Supplementary note: mutations in a three-helix contact surface against an iron-sulphur cluster biosynthesis protein from Thermoactinomycetaceae

The target is an iron-sulphur cluster biosynthesis protein from Thermoactinomycetaceae, and the sequence used may be one domain of it. Such proteins help to build the iron-sulphur cofactors on which many enzymes depend.

Target sequence: MEVYVTAEAKRVLLKKKPDSEAVLRVASMDEGCGCSADVWFEMNWDLPQETDVRFPAGEGLIVAVDPRSIPAFAPEVIVDYEKERGTFVLKNKNQIFLNHIYI

The binder is a minibinder of 75 residues.

Starting binder sequence: SPEYERRLREARRFERENDLQSLANFLVHIGSSEFLRLLYKELPDLAIRVFRRYRRRFKRKGFREIVEEVLAEEQ

The two are predicted to dock like this:
Amino acid sequence: MEVYVTAEAKRVLLKKKPDSEAVLRVASMDEGCGCSADVWFEMNWDLPQETDVRFPAGEGLIVAVDPRSIPAFAPEVIVDYEKERGTFVLKNKNQIFLNHIYI
Amino acid sequence: SPEYERRLREARRFERENDLQSLANFLVHIGSSEFLRLLYKELPDLAIRVFRRYRRRFKRKGFREIVEEVLAEEQ
């Protein structure tokens, strides 16, 4: 699995980063039955967890993913930024996981 | 307040886009029970739809009381 943070997204994220210890958490969640269509995605600043898979994005920015979320995003997730709305996008080549994200 | 008016305007935009997942993320990001109550007051159908669809997410983020109150009144 790879994580790509676009140059514009990185610039904005670094300005918003709350402190040096914060990680950018990217997660997928469901109701746990495996048959639910009620999957949702999240992206926000969080405290690092021992169990995180960490993806360095440069300049101290780390994207953290819970191992249980990796199958939802593999093989690649992209963190992008939409300047006109001032929001982030979480996507891959084929789909948008979460649009219009406020951090 | 001007801030709450701006937030309501964004909520209406999400409604027009039919994008409840993004709306739920926006509301959780704000982190304000006061604003969630205002959303229910001003846009009750939208509030009910987003709270019902994502009730576990809102409860997990500390909004159990407002979500349960709103959904009970809808019945």

All structures described here are computed models, and every statement about binding likewise rests on a predicted interface rather than a laboratory measurement. The starting design is modelled with helices 1, 2 and 4 against strands and loops of the target. On helix 1, Glu10 and Glu17 form salt bridges with target Arg85, Glu10 also hydrogen-bonds to target Tyr102, Arg13 lies against Arg85 despite their like charges, and Phe14 rests on target His100. On helix 2, Gln21 and Asn25 hydrogen-bond to the backbone of target Phe41, Ser22 does the same to the backbone of target Asn99, and Phe26 lies against Tyr102. On helix 4, Arg53 pairs with target Asp38, while Tyr54 and Arg57 cover target Trp40. This design is the first baseline; each later design is compared with the baseline of its moment and replaces it only when predicted to bind better.

The first design carries two mutations, Gln21→Met on helix 2 and Arg56→His on helix 4. In the baseline, Gln21 contacts target Trp40 and Leu98 and hydrogen-bonds to the Phe41 backbone, whereas Arg56 makes only slight contact with target Glu31. For this double variant, predicted affinity for the target falls steeply relative to the baseline, which is kept. Neither new side chain is placed reliably by the model. Methionine cannot replace the hydrogen bond of glutamine, which may contribute, but the two mutations are not separated.

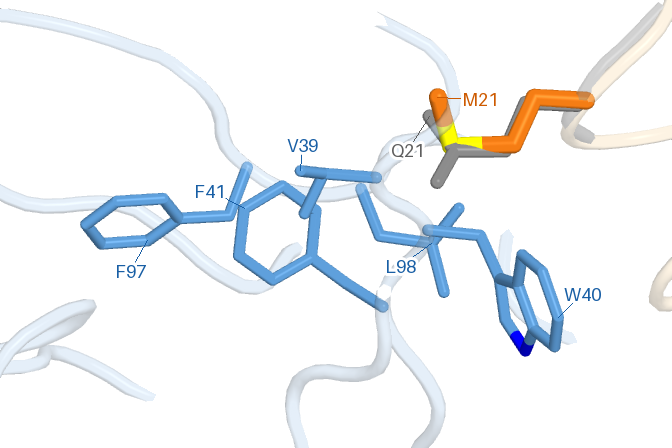
Gln21→Met laid onto the earlier design's pose, with the old side chain in gray, the new one in orange and target residues Val39, Trp40, Phe41, Phe97 and Leu98 in blue. Each close-up shows one of several predicted models, with close polar atoms joined by dashes; the text follows the consensus of the predictions, so the two can differ.

The next design changes the same helix 2 position alone, by Gln21→Ala, and so removes the side chain that touches Trp40 and Leu98 and bonds to the Phe41 backbone. What follows for binding is a predicted impairment, and the baseline stands. The model gives no dependable position for Ala21. Alanine is probably too small and too apolar to do the work of glutamine here.

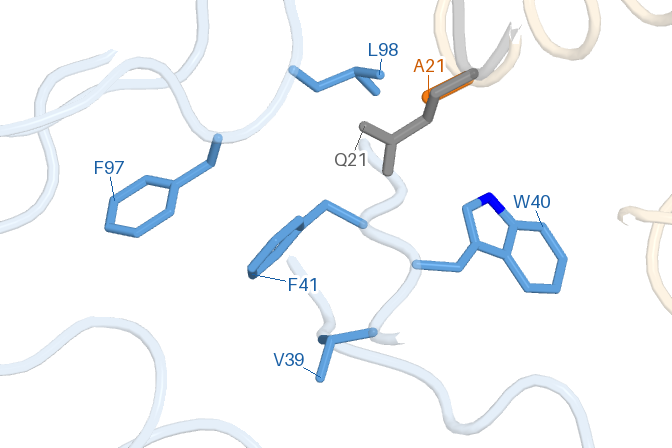
Gln21→Ala, shown with target residues Val39, Trp40, Phe41, Phe97 and Leu98.

Asn25→His lies one helical turn further along helix 2. Asn25 hydrogen-bonds to the backbone of target Phe41 and touches Leu98. With the mutation, binding is predicted to improve over the baseline, and His25 is carried forward. The histidine keeps the hydrogen bond and the Leu98 contact and adds contacts with target Trp40 and Glu42. Nearby, Ser22 now touches His100, while Glu10 no longer lies against Tyr102. A larger, aromatic side chain that remains polar plausibly suits this mixed surface.

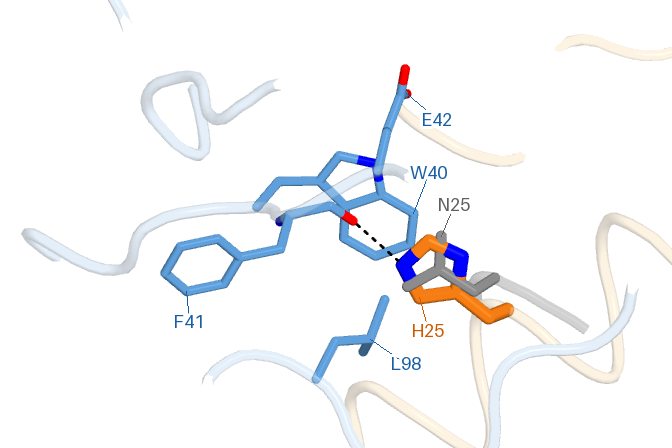
Asn25→His, shown with target residues Trp40, Phe41, Glu42 and Leu98.

His25→Met then replaces that histidine, which touches Trp40, Glu42 and Leu98 and bonds to the Phe41 backbone. When it is applied, contact with the target should weaken greatly, so His25 stays. No trustworthy placement emerges for Met25. The likely cost is the polar, aromatic character of histidine, since methionine offers bulk without a hydrogen bond.

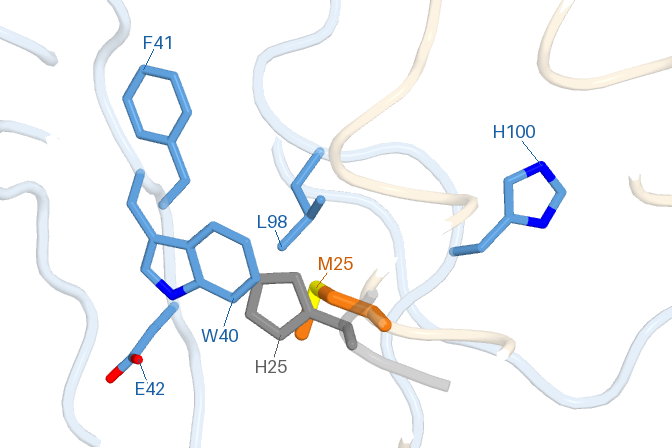
His25→Met, shown with target residues Trp40, Phe41, Glu42, Leu98 and His100.

Another design combines Glu10→Ala on helix 1 with Arg56→Met on helix 4. Glu10 holds a salt bridge with target Arg85 and a hydrogen bond to Tyr102; Arg56 lies loosely near target Asp30, Glu31 and Gly32. The complex formed by this variant is predicted to be much looser than with the baseline, which is unchanged. Both replacements lack a reliable modelled position. Each mutation removes a charge that is opposite to one on the nearby target surface, a plausible cause, although their shares cannot be told apart.

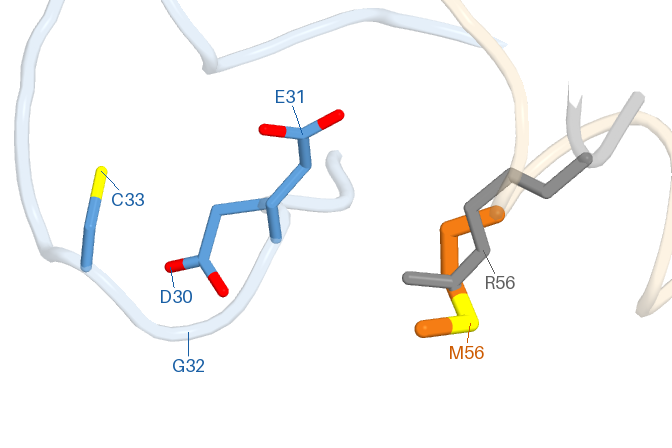
Arg56→Met, shown with target residues Asp30, Glu31, Gly32 and Cys33.

Ser22→Phe on helix 2 is paired with Arg56→Lys on helix 4. Ser22 hydrogen-bonds to the Asn99 backbone and touches His100, and Arg56 has the same loose contacts as before. For this variant, predicted affinity for the target drops far below that of the baseline, and neither mutation is kept. The model places neither new side chain with confidence. Phenylalanine is much larger than serine and cannot supply its hydrogen bond, which may matter more than the charge-preserving change at position 56, but the pair leaves this open.

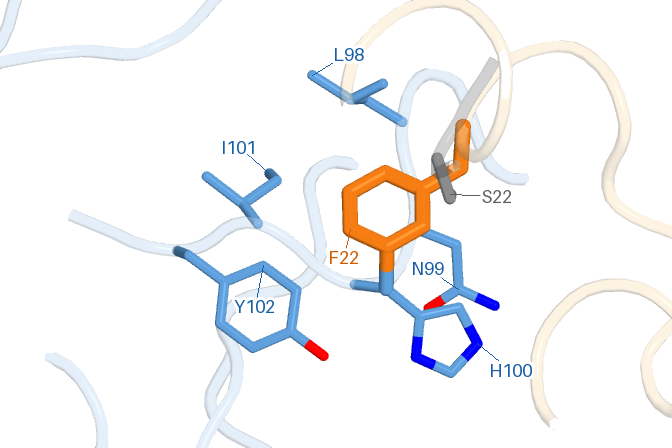
Ser22→Phe, shown with target residues Leu98, Asn99, His100, Ile101 and Tyr102.

The binder is next changed by Val28→Ile, on helix 2, where the valine has no stable contact with the target. What follows for binding is a predicted enhancement, and Ile28 joins the baseline. The isoleucine now reaches target Trp40. Its slightly larger apolar side chain probably adds hydrophobic contact with that ring.

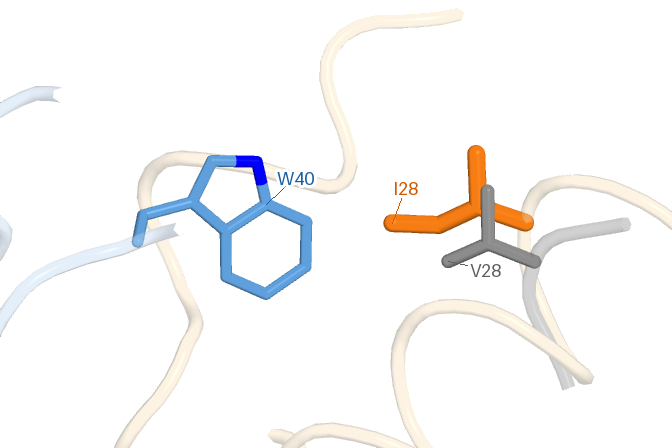
Val28→Ile, shown with target residue Trp40.

His29→Tyr on helix 2 and Arg57→Val on helix 4 come together. His29 only grazes target Asn44 and Tyr102, while Arg57 hydrogen-bonds to the Asp30 backbone, pairs with Glu31 and covers Trp40. With both mutations, binding is predicted to improve over the baseline, and both are carried forward. Tyr29 settles against Tyr102, and Val57 touches Glu31 and Trp40. Although Arg57's salt bridge is gone, Arg60 now pairs with target Glu31 and Glu42, and Lys61 with Glu42; Ile30 loses its contact with Tyr102. The new aromatic contact and the relocated charge pairs may both help, but neither mutation can be credited alone.

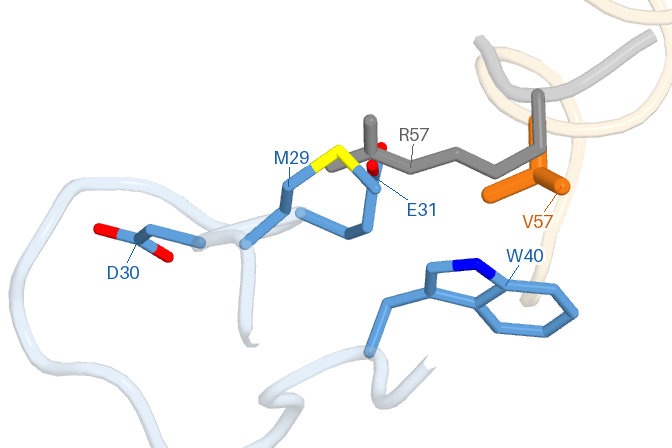
Arg57→Val, shown with target residues Met29, Asp30, Glu31 and Trp40.

Phe26→Ala on helix 2 is joined with Arg53→Gln on helix 4. Phe26 lies against target Tyr102, and Arg53 forms a salt bridge with Asp38. When both are applied, contact with the target should weaken severely, and the baseline is retained. Ala26 still touches Tyr102, but Gln53 has only a faint contact with Asp38. Glu10 also loses its salt bridge with Arg85, and Tyr29 its contact with Tyr102. Loss of aromatic surface and of a positive charge are both reasonable causes, not distinguished here.

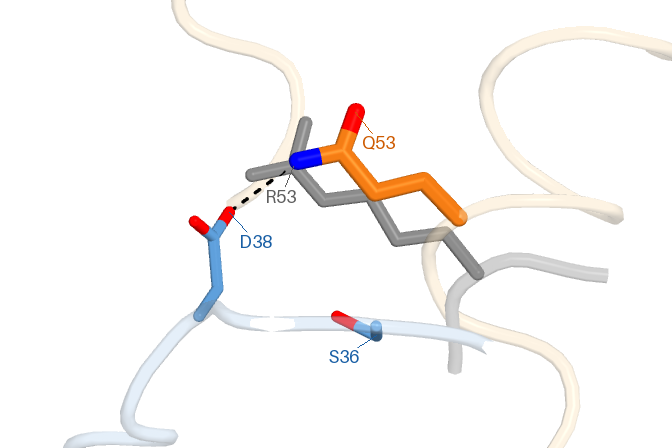
Arg53→Gln, shown with target residues Ser36 and Asp38.

Arg13→Ile, on helix 1, replaces an arginine that lies along target Arg85 in spite of the matching charge. The complex formed by this variant is predicted to be looser than with the baseline, so Arg13 remains. Ile13 makes no lasting contact with the target, and the salt bridge between Glu10 and Arg85 disappears as well. Relief from like charges apparently does not repay these losses.

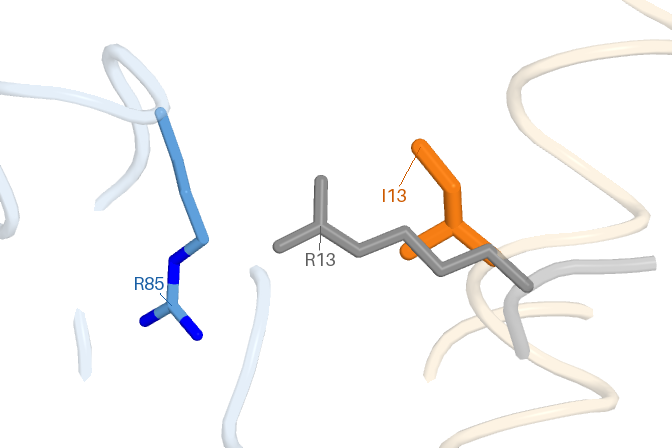
Arg13→Ile, shown with target residue Arg85.

Two positions facing Trp40 change together in Ile28→Val, on helix 2, and Val57→Tyr, on helix 4. Ile28 touches Trp40, and Val57 touches Trp40 and Glu31. For this variant, predicted affinity for the target falls sharply relative to the baseline, which stays in place. The model is unsure where either new side chain goes. The shorter valine may give up contact while the bulky tyrosine may crowd the site, but the pair does not show which matters.

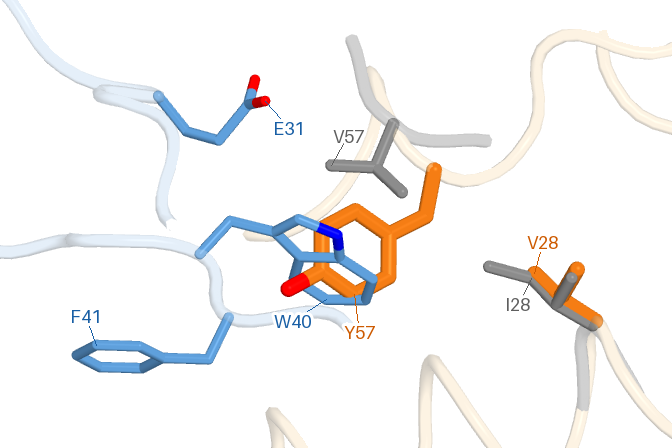
Val57→Tyr and Ile28→Val laid onto the earlier design's pose, shown with target residues Glu31, Trp40 and Phe41.

The binder is also changed by Val57→Ala and Arg60→Gln, both on helix 4. Val57 contacts Glu31 and Trp40, and Arg60 forms salt bridges with Glu31 and Glu42. What follows for binding is a large predicted impairment, and neither mutation is adopted. Ala57 still touches Trp40 and its backbone hydrogen-bonds to Glu31, but Gln60 merely grazes target Met29. Elsewhere, the Glu10 salt bridge and the Tyr29 contact are lost, while Arg56 and Ile30 gain contacts. Losing the positive charge at position 60 is a likely factor, though not an isolated one.

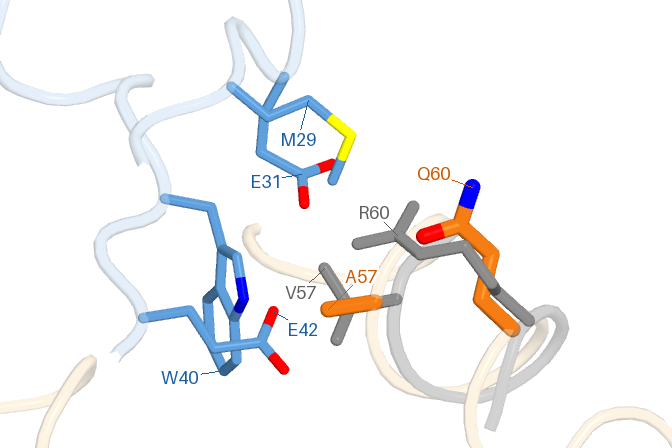
Val57→Ala and Arg60→Gln, shown with target residues Met29, Glu31, Trp40 and Glu42.

Asp19→Val lies in the loop between helices 1 and 2, where the aspartate comes only lightly near target Asn99 and His100. With this mutation, binding is predicted to deteriorate markedly versus the baseline, which keeps Asp19. Val19 has no reliably modelled position. Such slight contacts do not explain so large a fall; the loss of a charged, polar residue from the loop may play a part.

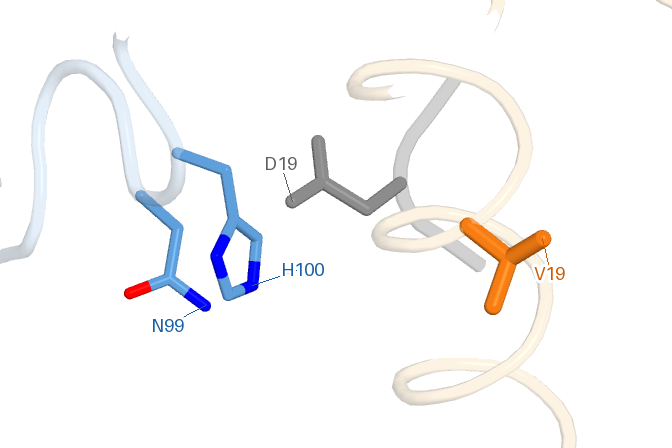
Asp19→Val laid onto the earlier design's pose, shown with target residues Asn99 and His100.

His25→Gln on helix 2 is combined with Tyr54→Phe on helix 4. His25 touches Trp40, Glu42 and Leu98 and bonds to the Phe41 backbone; Tyr54 hydrogen-bonds to Asp38 and covers Trp40. When these are applied, contact with the target should weaken strongly, and the baseline persists. Gln25 keeps everything except the contact with Glu42, and Phe54 keeps Trp40 but not the bond to Asp38. Arg56 gains contact with Glu31. The missing tyrosine hydroxyl and the missing histidine ring are both candidates, with no way to choose between them.

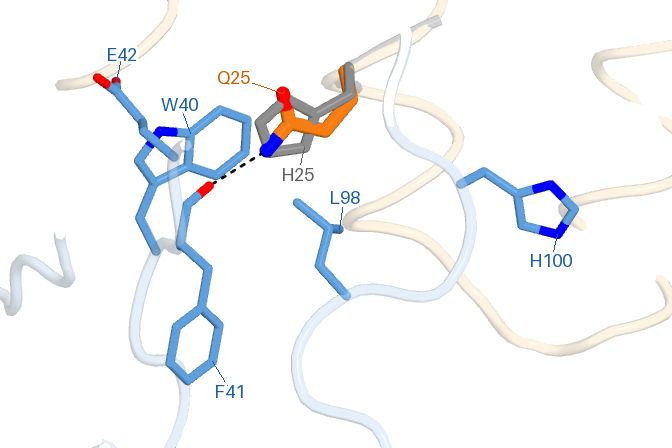
His25→Gln, shown with target residues Trp40, Phe41, Glu42, Leu98 and His100.

Ser22→Gln tests position 22 on its own. In the baseline, Ser22 hydrogen-bonds to the backbone of target His100 and touches that residue. The complex formed by this variant is predicted to be far looser than with the baseline, and Ser22 stays. Gln22 in fact gains contacts, reaching Leu98 and bonding to the backbones of both Asn99 and His100. Its local contacts therefore do not explain the result. The greater size of glutamine may disturb the fit elsewhere, since Glu10 loses its salt bridge with Arg85.

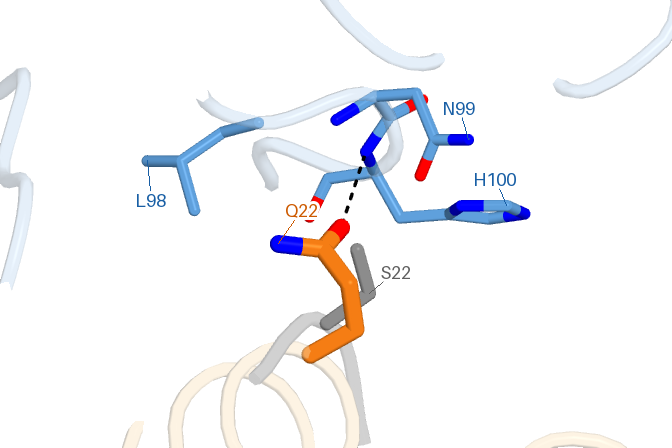
Ser22→Gln, shown with target residues Leu98, Asn99 and His100.

Phe14→Tyr, on helix 1, alters a phenylalanine that lies against target Arg85, His100 and Tyr102. For this variant, predicted affinity for the target stays about level with the baseline, and Phe14 is kept. Tyr14 preserves all three contacts and adds a hydrogen bond to Tyr102. Retaining the aromatic ring probably preserves most of the interaction, and the extra bond brings no clear predicted gain.

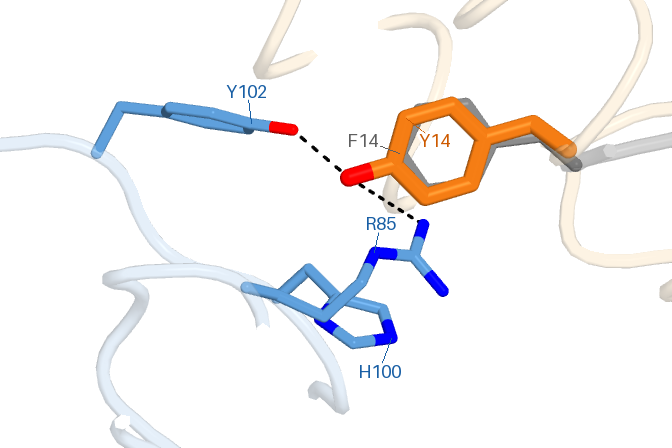
Phe14→Tyr, shown with target residues Arg85, His100 and Tyr102.

The best design overall is thus the starting binder with Asn25→His, Val28→Ile, His29→Tyr and Arg57→Val, and it is predicted to bind far better than the start.

Final binder sequence: SPEYERRLREARRFERENDLQSLAHFLIYIGSSEFLRLLYKELPDLAIRVFRRYRRVFKRKGFREIVEEVLAEEQ

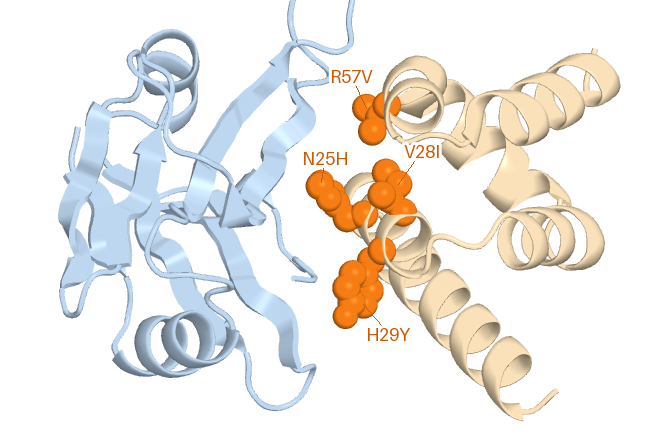
The whole final complex, with the target in pale blue, the binder in pale orange and the side chains that differ from the start as orange spheres.

Taken together, the predictions favor a binder that matches three neighbouring patches of this target. Around Arg85, His100 and Tyr102, helix 1 wants acidic side chains at positions 10 and 17 and an aromatic one at position 14, where phenylalanine and tyrosine serve about equally. Arginine at position 13 is favored over isoleucine, despite its like charge. The evidence for Glu10 comes from a paired mutation and from its modelled contacts, and Glu17 is supported by contacts alone.

Around Trp40, Phe41 and Leu98, helix 2 wants side chains that combine reach with polarity: glutamine at position 21 and histidine at position 25. Position 22 favors small, polar serine, and position 28 favors isoleucine over valine. Aromatic residues at positions 26 and 29 suit Tyr102, although neither has been tested alone.

Along the acidic stretch of Asp38, Glu31 and Glu42, helix 4 appears to want positive charge at positions 53, 60 and 61, with tyrosine at position 54 and a mid-sized apolar residue, valine, at position 57. These preferences remain tentative, because the helix 4 mutations were always made in pairs and Lys61 was never varied.

The predictions advise against apolar replacements at positions 21 and 25, larger side chains at position 22 and loss of Asp19. They also caution that added contacts alone do not ensure a better design, as glutamine at position 22 shows.